User: My target is the fructose-specific IIB component of a Bacillota PTS system: MKILAVTSCPAGVAHTFMAAEAIEKAAKNAGVAIKVETQGALGIENRIGPDDIKGAAAVVLTNDIPIRERERFNSLKIFNVSSTAMIKSAPKIIEAIEEKI

My starting antibody Fv is: VH: EVQLVQSGAEVKKPGASVKVSCKASGFIIAFFQIHWVRQRPGQGLEWIGWIMPADSETMFDPKFQGKARITVDASISTAYLELSRLRSDDTAVYYCSRGPLRYWGQGTLVTVSS VL: AVVMTQTPLSLPVTLGQPASISCKSSQSLVDDNGIAYLNWFQQRPGQSPKRLIYLNSNRASGVPDRFSGSGSGTDFTLKISRVEAEDLGVYYCWQYKDSVRTFGQGTKLEIK

Co-folded model of the target and the binder:
Amino acid sequence: MKILAVTSCPAGVAHTFMAAEAIEKAAKNAGVAIKVETQGALGIENRIGPDDIKGAAAVVLTNDIPIRERERFNSLKIFNVSSTAMIKSAPKIIEAIEEKI
Amino acid sequence: EVQLVQSGAEVKKPGASVKVSCKASGFIIAFFQIHWVRQRPGQGLEWIGWIMPADSETMFDPKFQGKARITVDASISTAYLELSRLRSDDTAVYYCSRGPLRYWGQGTLVTVSS
Amino acid sequence: AVVMTQTPLSLPVTLGQPASISCKSSQSLVDDNGIAYLNWFQQRPGQSPKRLIYLNSNRASGVPDRFSGSGSGTDFTLKISRVEAEDLGVYYCWQYKDSVRTFGQGTKLEIK
């Protein structure tokens, strides 16, 4: 049961990567596998593909701006959080997801 | 539902090795750290270490480094704790657990006596 | 390694009365965002441990609301507002801020 995340933030490239780093670290500390895609000025990095979705239980999306290609996740349970919440409260987000799956 | 079912009690002589199994069901073991915890008779809990099966990364409390080995066979959803060069003070119940100790196995008593 | 010190080691209580257990760490368990990497566990006699509180102050699923965790920095407290017979057993704090995870010694809750 893998978690997916997508970060995209209007505050710029650094904020997008800070959110990605925070959720990756929180998942690692909680002992849960995660894959994080970033969507920024350089395009989509670490793209989530069909094999990742097949093995996933849930996806966490930043909701500050619409993420691109959101329809990929229509079969998954979707959690929407702000990029600021992901940066500040990633461990609580991981725990909340595990409670609901 | 998430379950961790451990192998049965073992009796060993000093100097022997033991391999305790922990079979996971209700989740894909490859995506979760599996931890091992020891409890000696009448004593508290001691964290041994974990494995992340996806990359085979491990972490141990230094006092178990070289004593304990943690492995996973994901094809049968089973984690293992191997203890080598057993001594009488290795007599304990050994627990497996998932994540930050969210789910626990039933424990396996390992008795080391001559 | 982070040393976790629990007090008291034995806590005799009267049913229906409150109980309070202290856990102190040799290093801060709180990150730059205020998240405390401390869990509390309950072990009833003859049973496996069970997670009660995660990240200092959040009750695990199915845990009664008479249990609460609080604290920050190096000082943490588990409180039981009204002790019931089913609460008897040993309580452990556990930290995972450091890569080497460590438990406190345990506090045995027993009827006076």
């Amino acid at each position: 049961m893998k978690i997916l995340a997508v970060t995209s933030c209007p505050a710029g490239v650094a904020h997008t990567f800070m959110a990605a780093e925070a959720i990756e670290k929180a998942a690692k500390n909680a002992g849960v596998a995660i894959k994080v895609e970033t969507q920024g000025a350089l395009g989509i990095e670490n793209r989530i593909g069909p094999d990742d979705i097949k093995g996933a239980a849930a996806v966490v999306l930043t909701n500050d701006i619409p993420i691109r290609e959101r329809e990929r996740f229509n079969s998954l349970k979707i959690f929407n959080v702000s990029s600021t919440a992901m940066i500040k409260s990633a461990p609580k987000i991981i725990e909340a997801i595990e409670e609901k799956i | 539902e998430v379950q961790l079912v451990q192998s049965g009690a073992e009796v060993k002589k000093p100097g022997a090795s033991v391999k305790v199994s922990c079979k996971a069901s209700g989740f894909i073991i490859a995506f979760f750290q599996i931890h091992w915890v020891r409890q000696r008779p009448g004593q508290g809990l001691e964290w041994i270490g974990w494995i992340m099966p996806a990359d085979s990364e491990t972490m141990f409390d230094p006092k178990f480094q070289g004593k304990a080995r943690i492995t996973v066979d994901a094809s049968i959803s089973t984690a293992y704790l191997e203890l080598s060069r057993l001594r009488s003070d290795d007599t304990a119940v050994y627990y497996c657990s998932r994540g930050p100790l969210r789910y626990w196995g039933q424990g396996t008593l390992v008795t080391v006596s001559s | 390694a982070v040393v976790m010190t629990q007090t008291p080691l034995s806590l005799p209580v009267t049913l229906g009365q409150p109980a309070s257990i202290s856990c102190k760490s040799s290093q801060s368990l709180v990150d730059d965002n205020g998240i405390a990497y401390l869990n509390w566990f309950q072990q009833r006699p003859g049973q496996s441990p069970k997670r009660l509180i995660y990240l200092n102050s959040n009750r695990a699923s199915g845990v009664p609301d008479r249990f609460s965790g609080s604290g920050s920095g190096t000082d943490f407290t588990l409180k039981i507002s009204r002790v019931e017979a089913e609460d008897l057993g040993v309580y452990y704090c556990w930290q995972y801020k450091d890569s080497v995870r460590t438990f406190g010694q345990g506090t045995k809750l027993e009827i006076k």

How does it sit?

Expert: Numbering each chain sequentially, heavy CDR-H1 lies against target M1, K2 and the G31 to A33 loop. Heavy R98, heavy R102 and light R51 form salt bridges to an acidic helix face, target E95, E98 and E99. The light loops cover target N29, K88, P91 and K92. All structures and binding effects here are computed, not measured.

User: Is light Y96N with light S99D something I'd regret ordering, binding-wise?

Expert: No, predicted binding improves. Light Y96 only rests against target N29, whereas asparagine makes backbone hydrogen bonds with it. Light S99 has no steady partner, but aspartate forms a salt bridge with target K28, which heavy E57 and W50 now also engage. This polar pairing probably helps, though neither substitution is tested alone. Both carry forward into the best design so far.

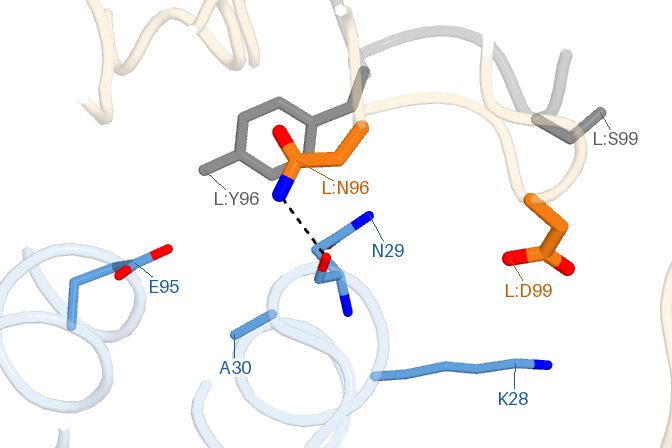
Light Y96N and S99D near target K28, N29, A30 and E95, with old side chains gray, new ones orange and target residues blue. Each close-up shows one of several predicted models, with close polar atoms joined by dashes; the text counts only contacts that most of the models share.

User: In which direction do heavy I28L, F32I and P100D with light S61I push binding?

Expert: Downward, in the prediction, so they are dropped. Heavy L28 gains a backbone bond to target M1, heavy I32 loses contact with M1, and light I61 trades a hydrogen bond to target E99 for packing. Heavy D100 puts negative charge beside target E95 and E98, where proline packs, so repulsion may contribute.

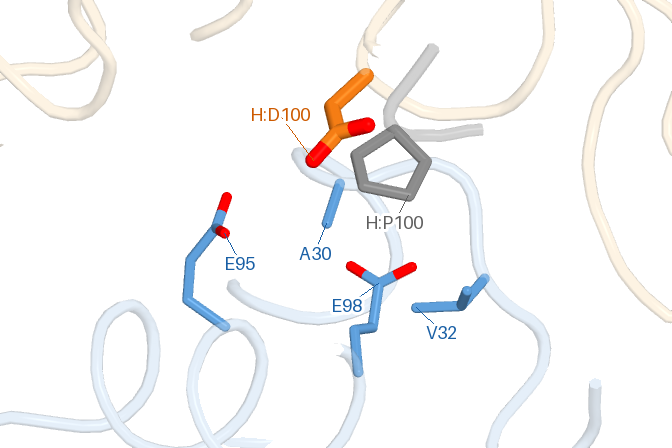
Heavy P100D near target A30, V32, E95 and E98.

User: In what direction, if any, would heavy F31L with light Y54F move binding?

Expert: Sharply downward, as modelled. Heavy L31 keeps the backbone bond to target A33 but exchanges packing against A33 and G55 for I101. Light F54, lacking the hydroxyl, loses target E99, and heavy Q33 and W50 lose target K28. Either substitution could be responsible, and neither stays.

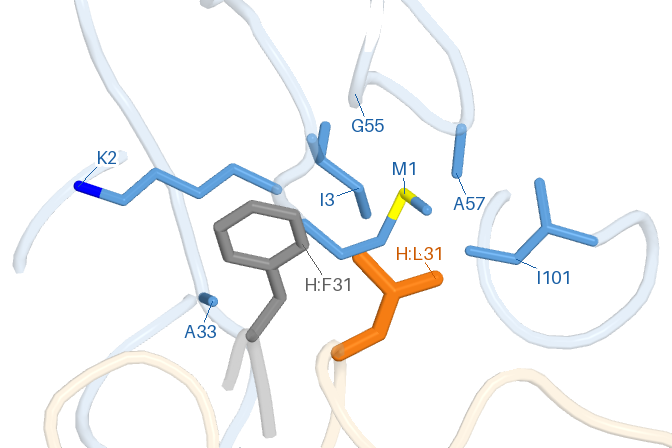
Heavy F31L near target M1, K2, A33, G55 and I101.

User: How do heavy W50R and E57R look for binding?

Expert: Very poor; predicted binding deteriorates greatly. The variant cannot be placed reliably, so its contacts are unknown. The tryptophan packs against target K28 and the glutamate pairs with its charge, so two arginines would plausibly repel that lysine. The original residues stay.

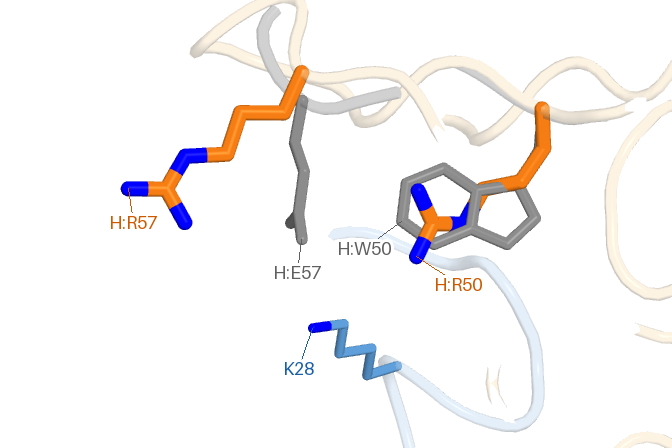
Heavy W50R and E57R laid onto the earlier design's pose beside target K28.

User: Would I regret ordering heavy F31Y and E57H with light Y37W and S61T?

Expert: Probably; computed binding gets much worse. Heavy H57 loses the salt bridge to target K28, a plausible cost, and heavy Y31 loses target G55. Light W37 adds contact with target A26, and light T61 still hydrogen bonds to target E99. Their effects cannot be separated, and none is kept.

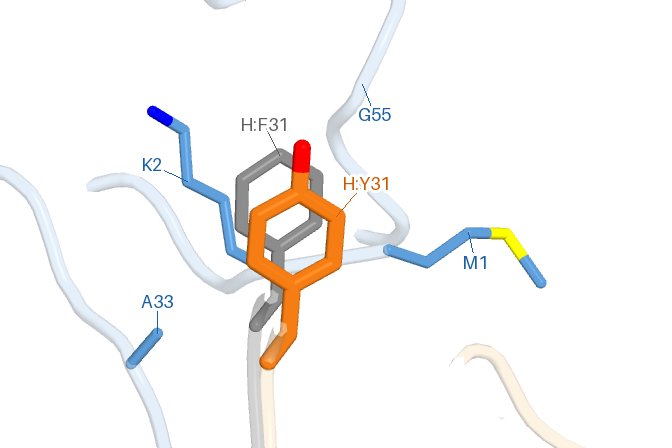
Heavy F31Y near target M1, K2, A33 and G55.

User: Which way do light N33Q and R101D push binding?

Expert: Steeply downward, by prediction, with no dependable structure for the complex. Beforehand, light N33 touches target K88, and light R101 hydrogen bonds to the backbone of target K28 and N29. An aspartate side chain cannot donate such bonds, which may matter. Both are discarded.

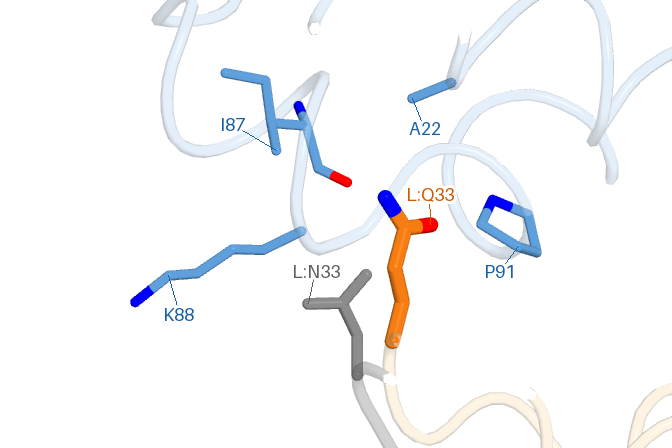
Light N33Q laid onto the earlier design's pose near target I87, K88 and P91.

User: Where, if anywhere, would heavy P100T move binding?

Expert: Nowhere much; predicted binding stays about level. Threonine keeps proline's contact with target A30 and adds a backbone bond there, but gives up target E95 and E98. Heavy R102 also lets go of E98. Gains and losses may cancel, and the best design so far stands.

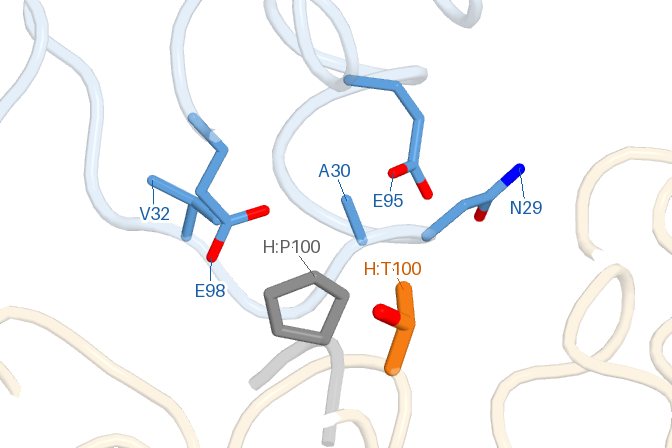
Heavy P100T near target A30, E95 and E98.

User: How does heavy F31Y with light D99E look?

Expert: Poor; modelled binding falls a long way. The longer light E99 still pairs with target K28, and heavy Y31 keeps most contacts except target G55. Heavy F32 loses target M1, and heavy P100 loses target E95 and E98. These modest shifts do not clearly explain so large a drop. Neither substitution is retained.

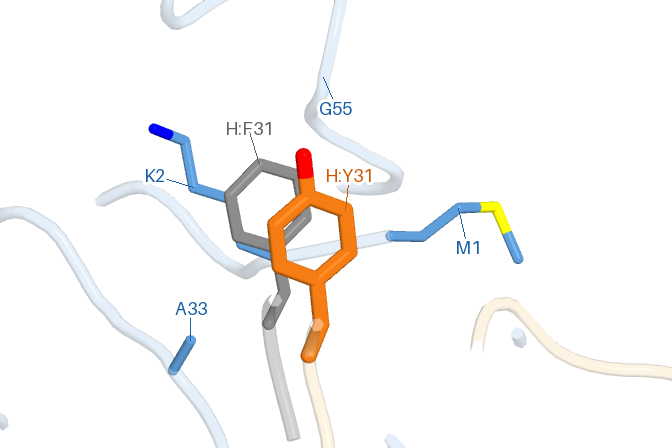
Heavy F31Y beside target M1, K2, A33 and G55.

User: Is light D31N something I'd regret ordering?

Expert: No, it improves predicted binding and joins the best design so far. Both residues only graze target P91, so direct contact does not explain it. Elsewhere, heavy F32 gains target I101 and heavy R102 regains target E95, while some hydrogen bonds to the target backbone disappear. Shedding a negative charge may suit a site with an acidic face.

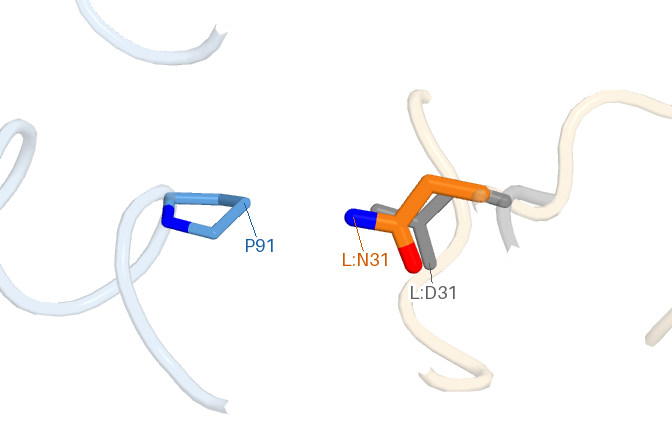
Light D31N near target P91.

User: In which direction does heavy G99F with light K97Y push binding?

Expert: Downward, as computed. Heavy G99 scarcely reaches the target, whereas phenylalanine presses against target A30, V32, I94 and E98. Light Y97 preserves the backbone bond to target N29. Heavy F32, P100 and R102 each lose a contact, suggesting that the ring displaces its neighbours. The pair is left out.

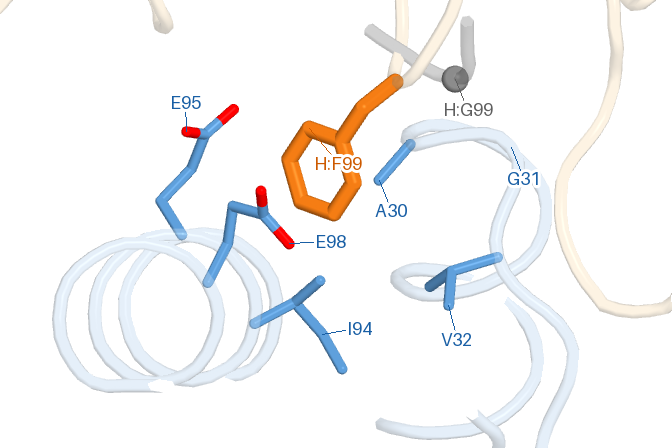
Heavy G99F near target A30, V32, I94 and E98.

User: In what direction, if any, would heavy R102H move binding?

Expert: No real direction; it is predicted to stay put. Histidine loses arginine's salt bridges to target E95 and E98 but still touches E99, which light S61 now engages too. Those bridges therefore seem dispensable here, though the arginine remains.

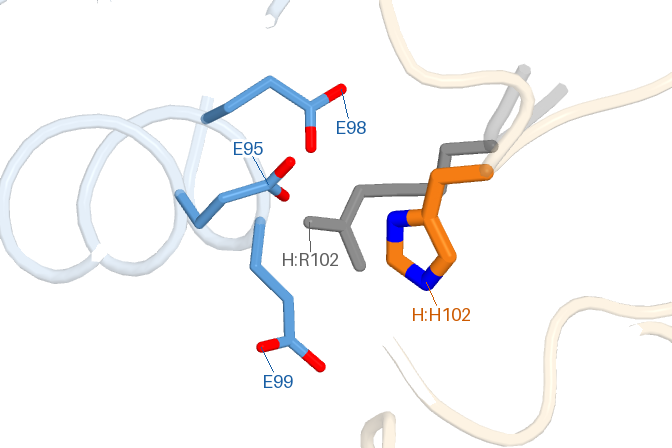
Heavy R102H near target E95, E98 and E99.

User: How do heavy M52N, S56D and R102D with light V30L look?

Expert: Very poor; expected binding drops steeply, and no trustworthy placement emerges. Heavy S56 and light V30 have no steady contacts to lose, but heavy M52 packs against target V32 and A33. Heavy D102 would face the target's glutamates, and repulsion may cost more than merely losing salt bridges. None carries forward.

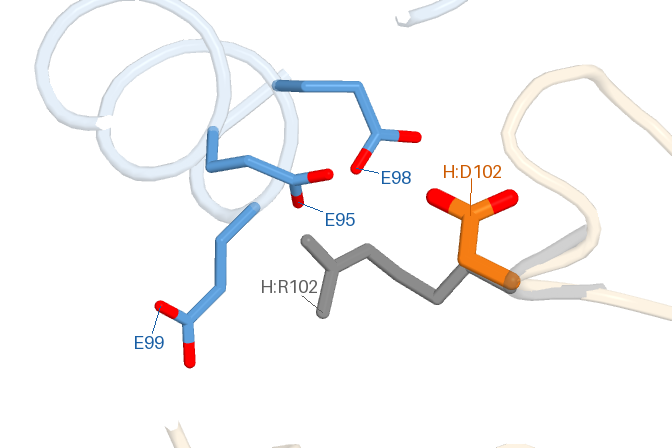
Heavy R102D laid onto the earlier design's pose near target E95, E98 and E99.

User: Would I regret ordering heavy I28T, F31D, F32Y and P100T?

Expert: No, predicted binding improves, and all four are kept. Heavy T28 releases target M1, while heavy D31 retains M1, K2 and the backbone bond to A33 without a ring. Heavy Y32 keeps target V32, loses I101 and gains a hydrogen bond to E98, as heavy R102 shifts its salt bridging to target E99. Heavy T100 adds a backbone bond to target A30. Since heavy P100T alone is about neutral earlier, the tyrosine hydroxyl is a plausible contributor, but nothing isolates it.

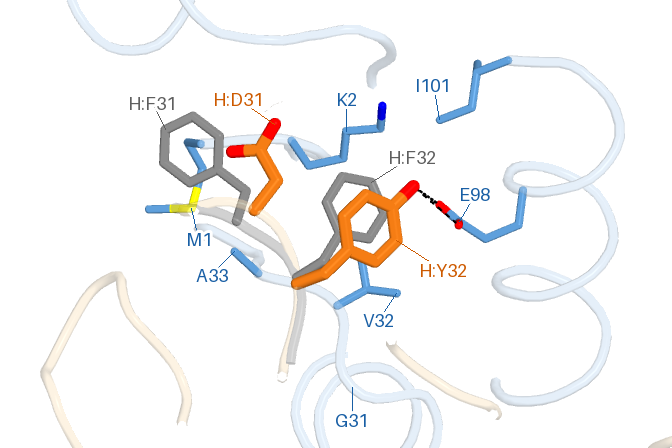
Heavy F31D and F32Y near target M1, K2, V32, A33 and E98.

User: Which way does heavy E57T with light Y37G, K97R and R101W push binding?

Expert: Far downward, in the prediction. Heavy T57 loses the salt bridge to target K28, and light G37 abandons target N29 and P91. Light R97 loses its bond to N29 and sits near the like-charged target K25. Light W101 merely packs where arginine makes hydrogen bonds. Dismantling this polar network probably explains the fall, and the design is set aside.

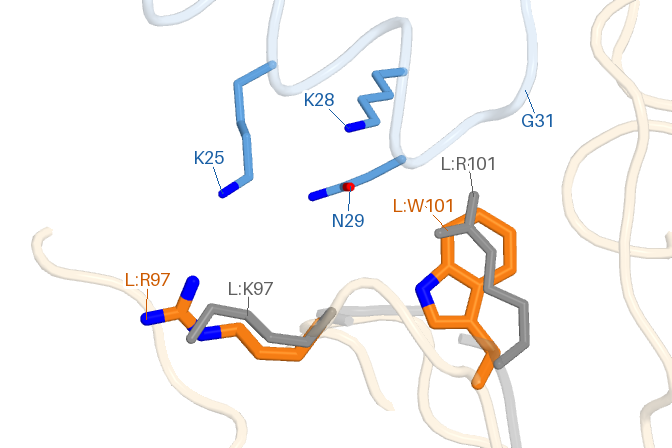
Light R101W and K97R near target K25, K28, N29 and G31.

User: In what direction, if any, would heavy G99L move binding?

Expert: Strongly downward, as modelled, so glycine stays. Leucine adds packing against target A30, G31, V32 and E98, yet heavy W50 loses target K28, heavy M52 loses target V32, and light Y37 loses its hydrogen bond to target N29. As with phenylalanine, bulk here seems to disturb the surrounding fit.

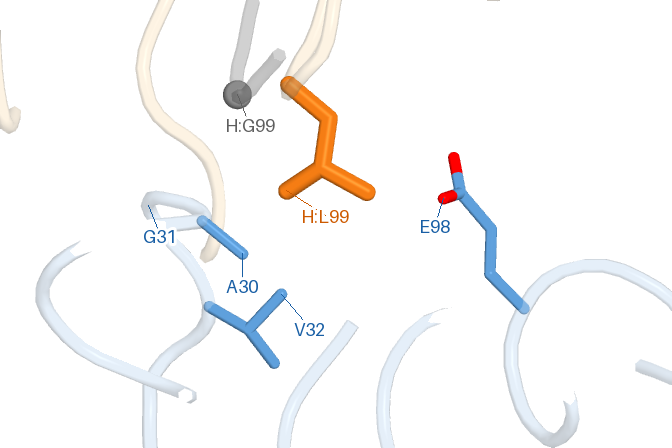
Heavy G99L near target A30, G31, V32 and E98.

User: Which design comes out best overall?

Expert: The one combining light D31N, Y96N and S99D with heavy I28T, F31D, F32Y and P100T. Its interface is confidently modelled, and its predicted binding is far better than the starting design's.

Its sequence is: VH: EVQLVQSGAEVKKPGASVKVSCKASGFTIADYQIHWVRQRPGQGLEWIGWIMPADSETMFDPKFQGKARITVDASISTAYLELSRLRSDDTAVYYCSRGTLRYWGQGTLVTVSS VL: AVVMTQTPLSLPVTLGQPASISCKSSQSLVNDNGIAYLNWFQQRPGQSPKRLIYLNSNRASGVPDRFSGSGSGTDFTLKISRVEAEDLGVYYCWQNKDDVRTFGQGTKLEIK

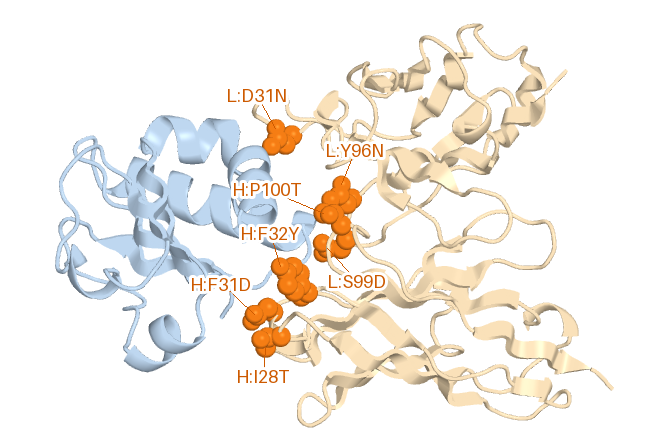
The final complex, with the target pale blue, the binder pale orange and side chains that differ from the start as orange spheres.

User: What does this target want from a binder?

Expert: The predictions favor acids at heavy 57 and light 99 around target K28, with heavy W50 alongside, and hydrogen bonding to target N29 from light Y37, N96, K97 and R101. Target A30 to A33 takes backbone bonds from heavy 31, 33 and 100, and heavy 31 need not be aromatic. Hydrophobic heavy M52 covers target V32 and A33, while light I35 and L55 cover target P91 and K92. The acidic helix is met by heavy Y32, heavy R98 and light R51, with either arginine or histidine at heavy 102.

They disfavor bulk at heavy 99, even when it adds contacts. Less certainly, because those substitutions come in groups, they also disfavor acids at heavy 100 or 102, positive charge facing the target K28 side chain, and losing the hydrogen bonds around target N29.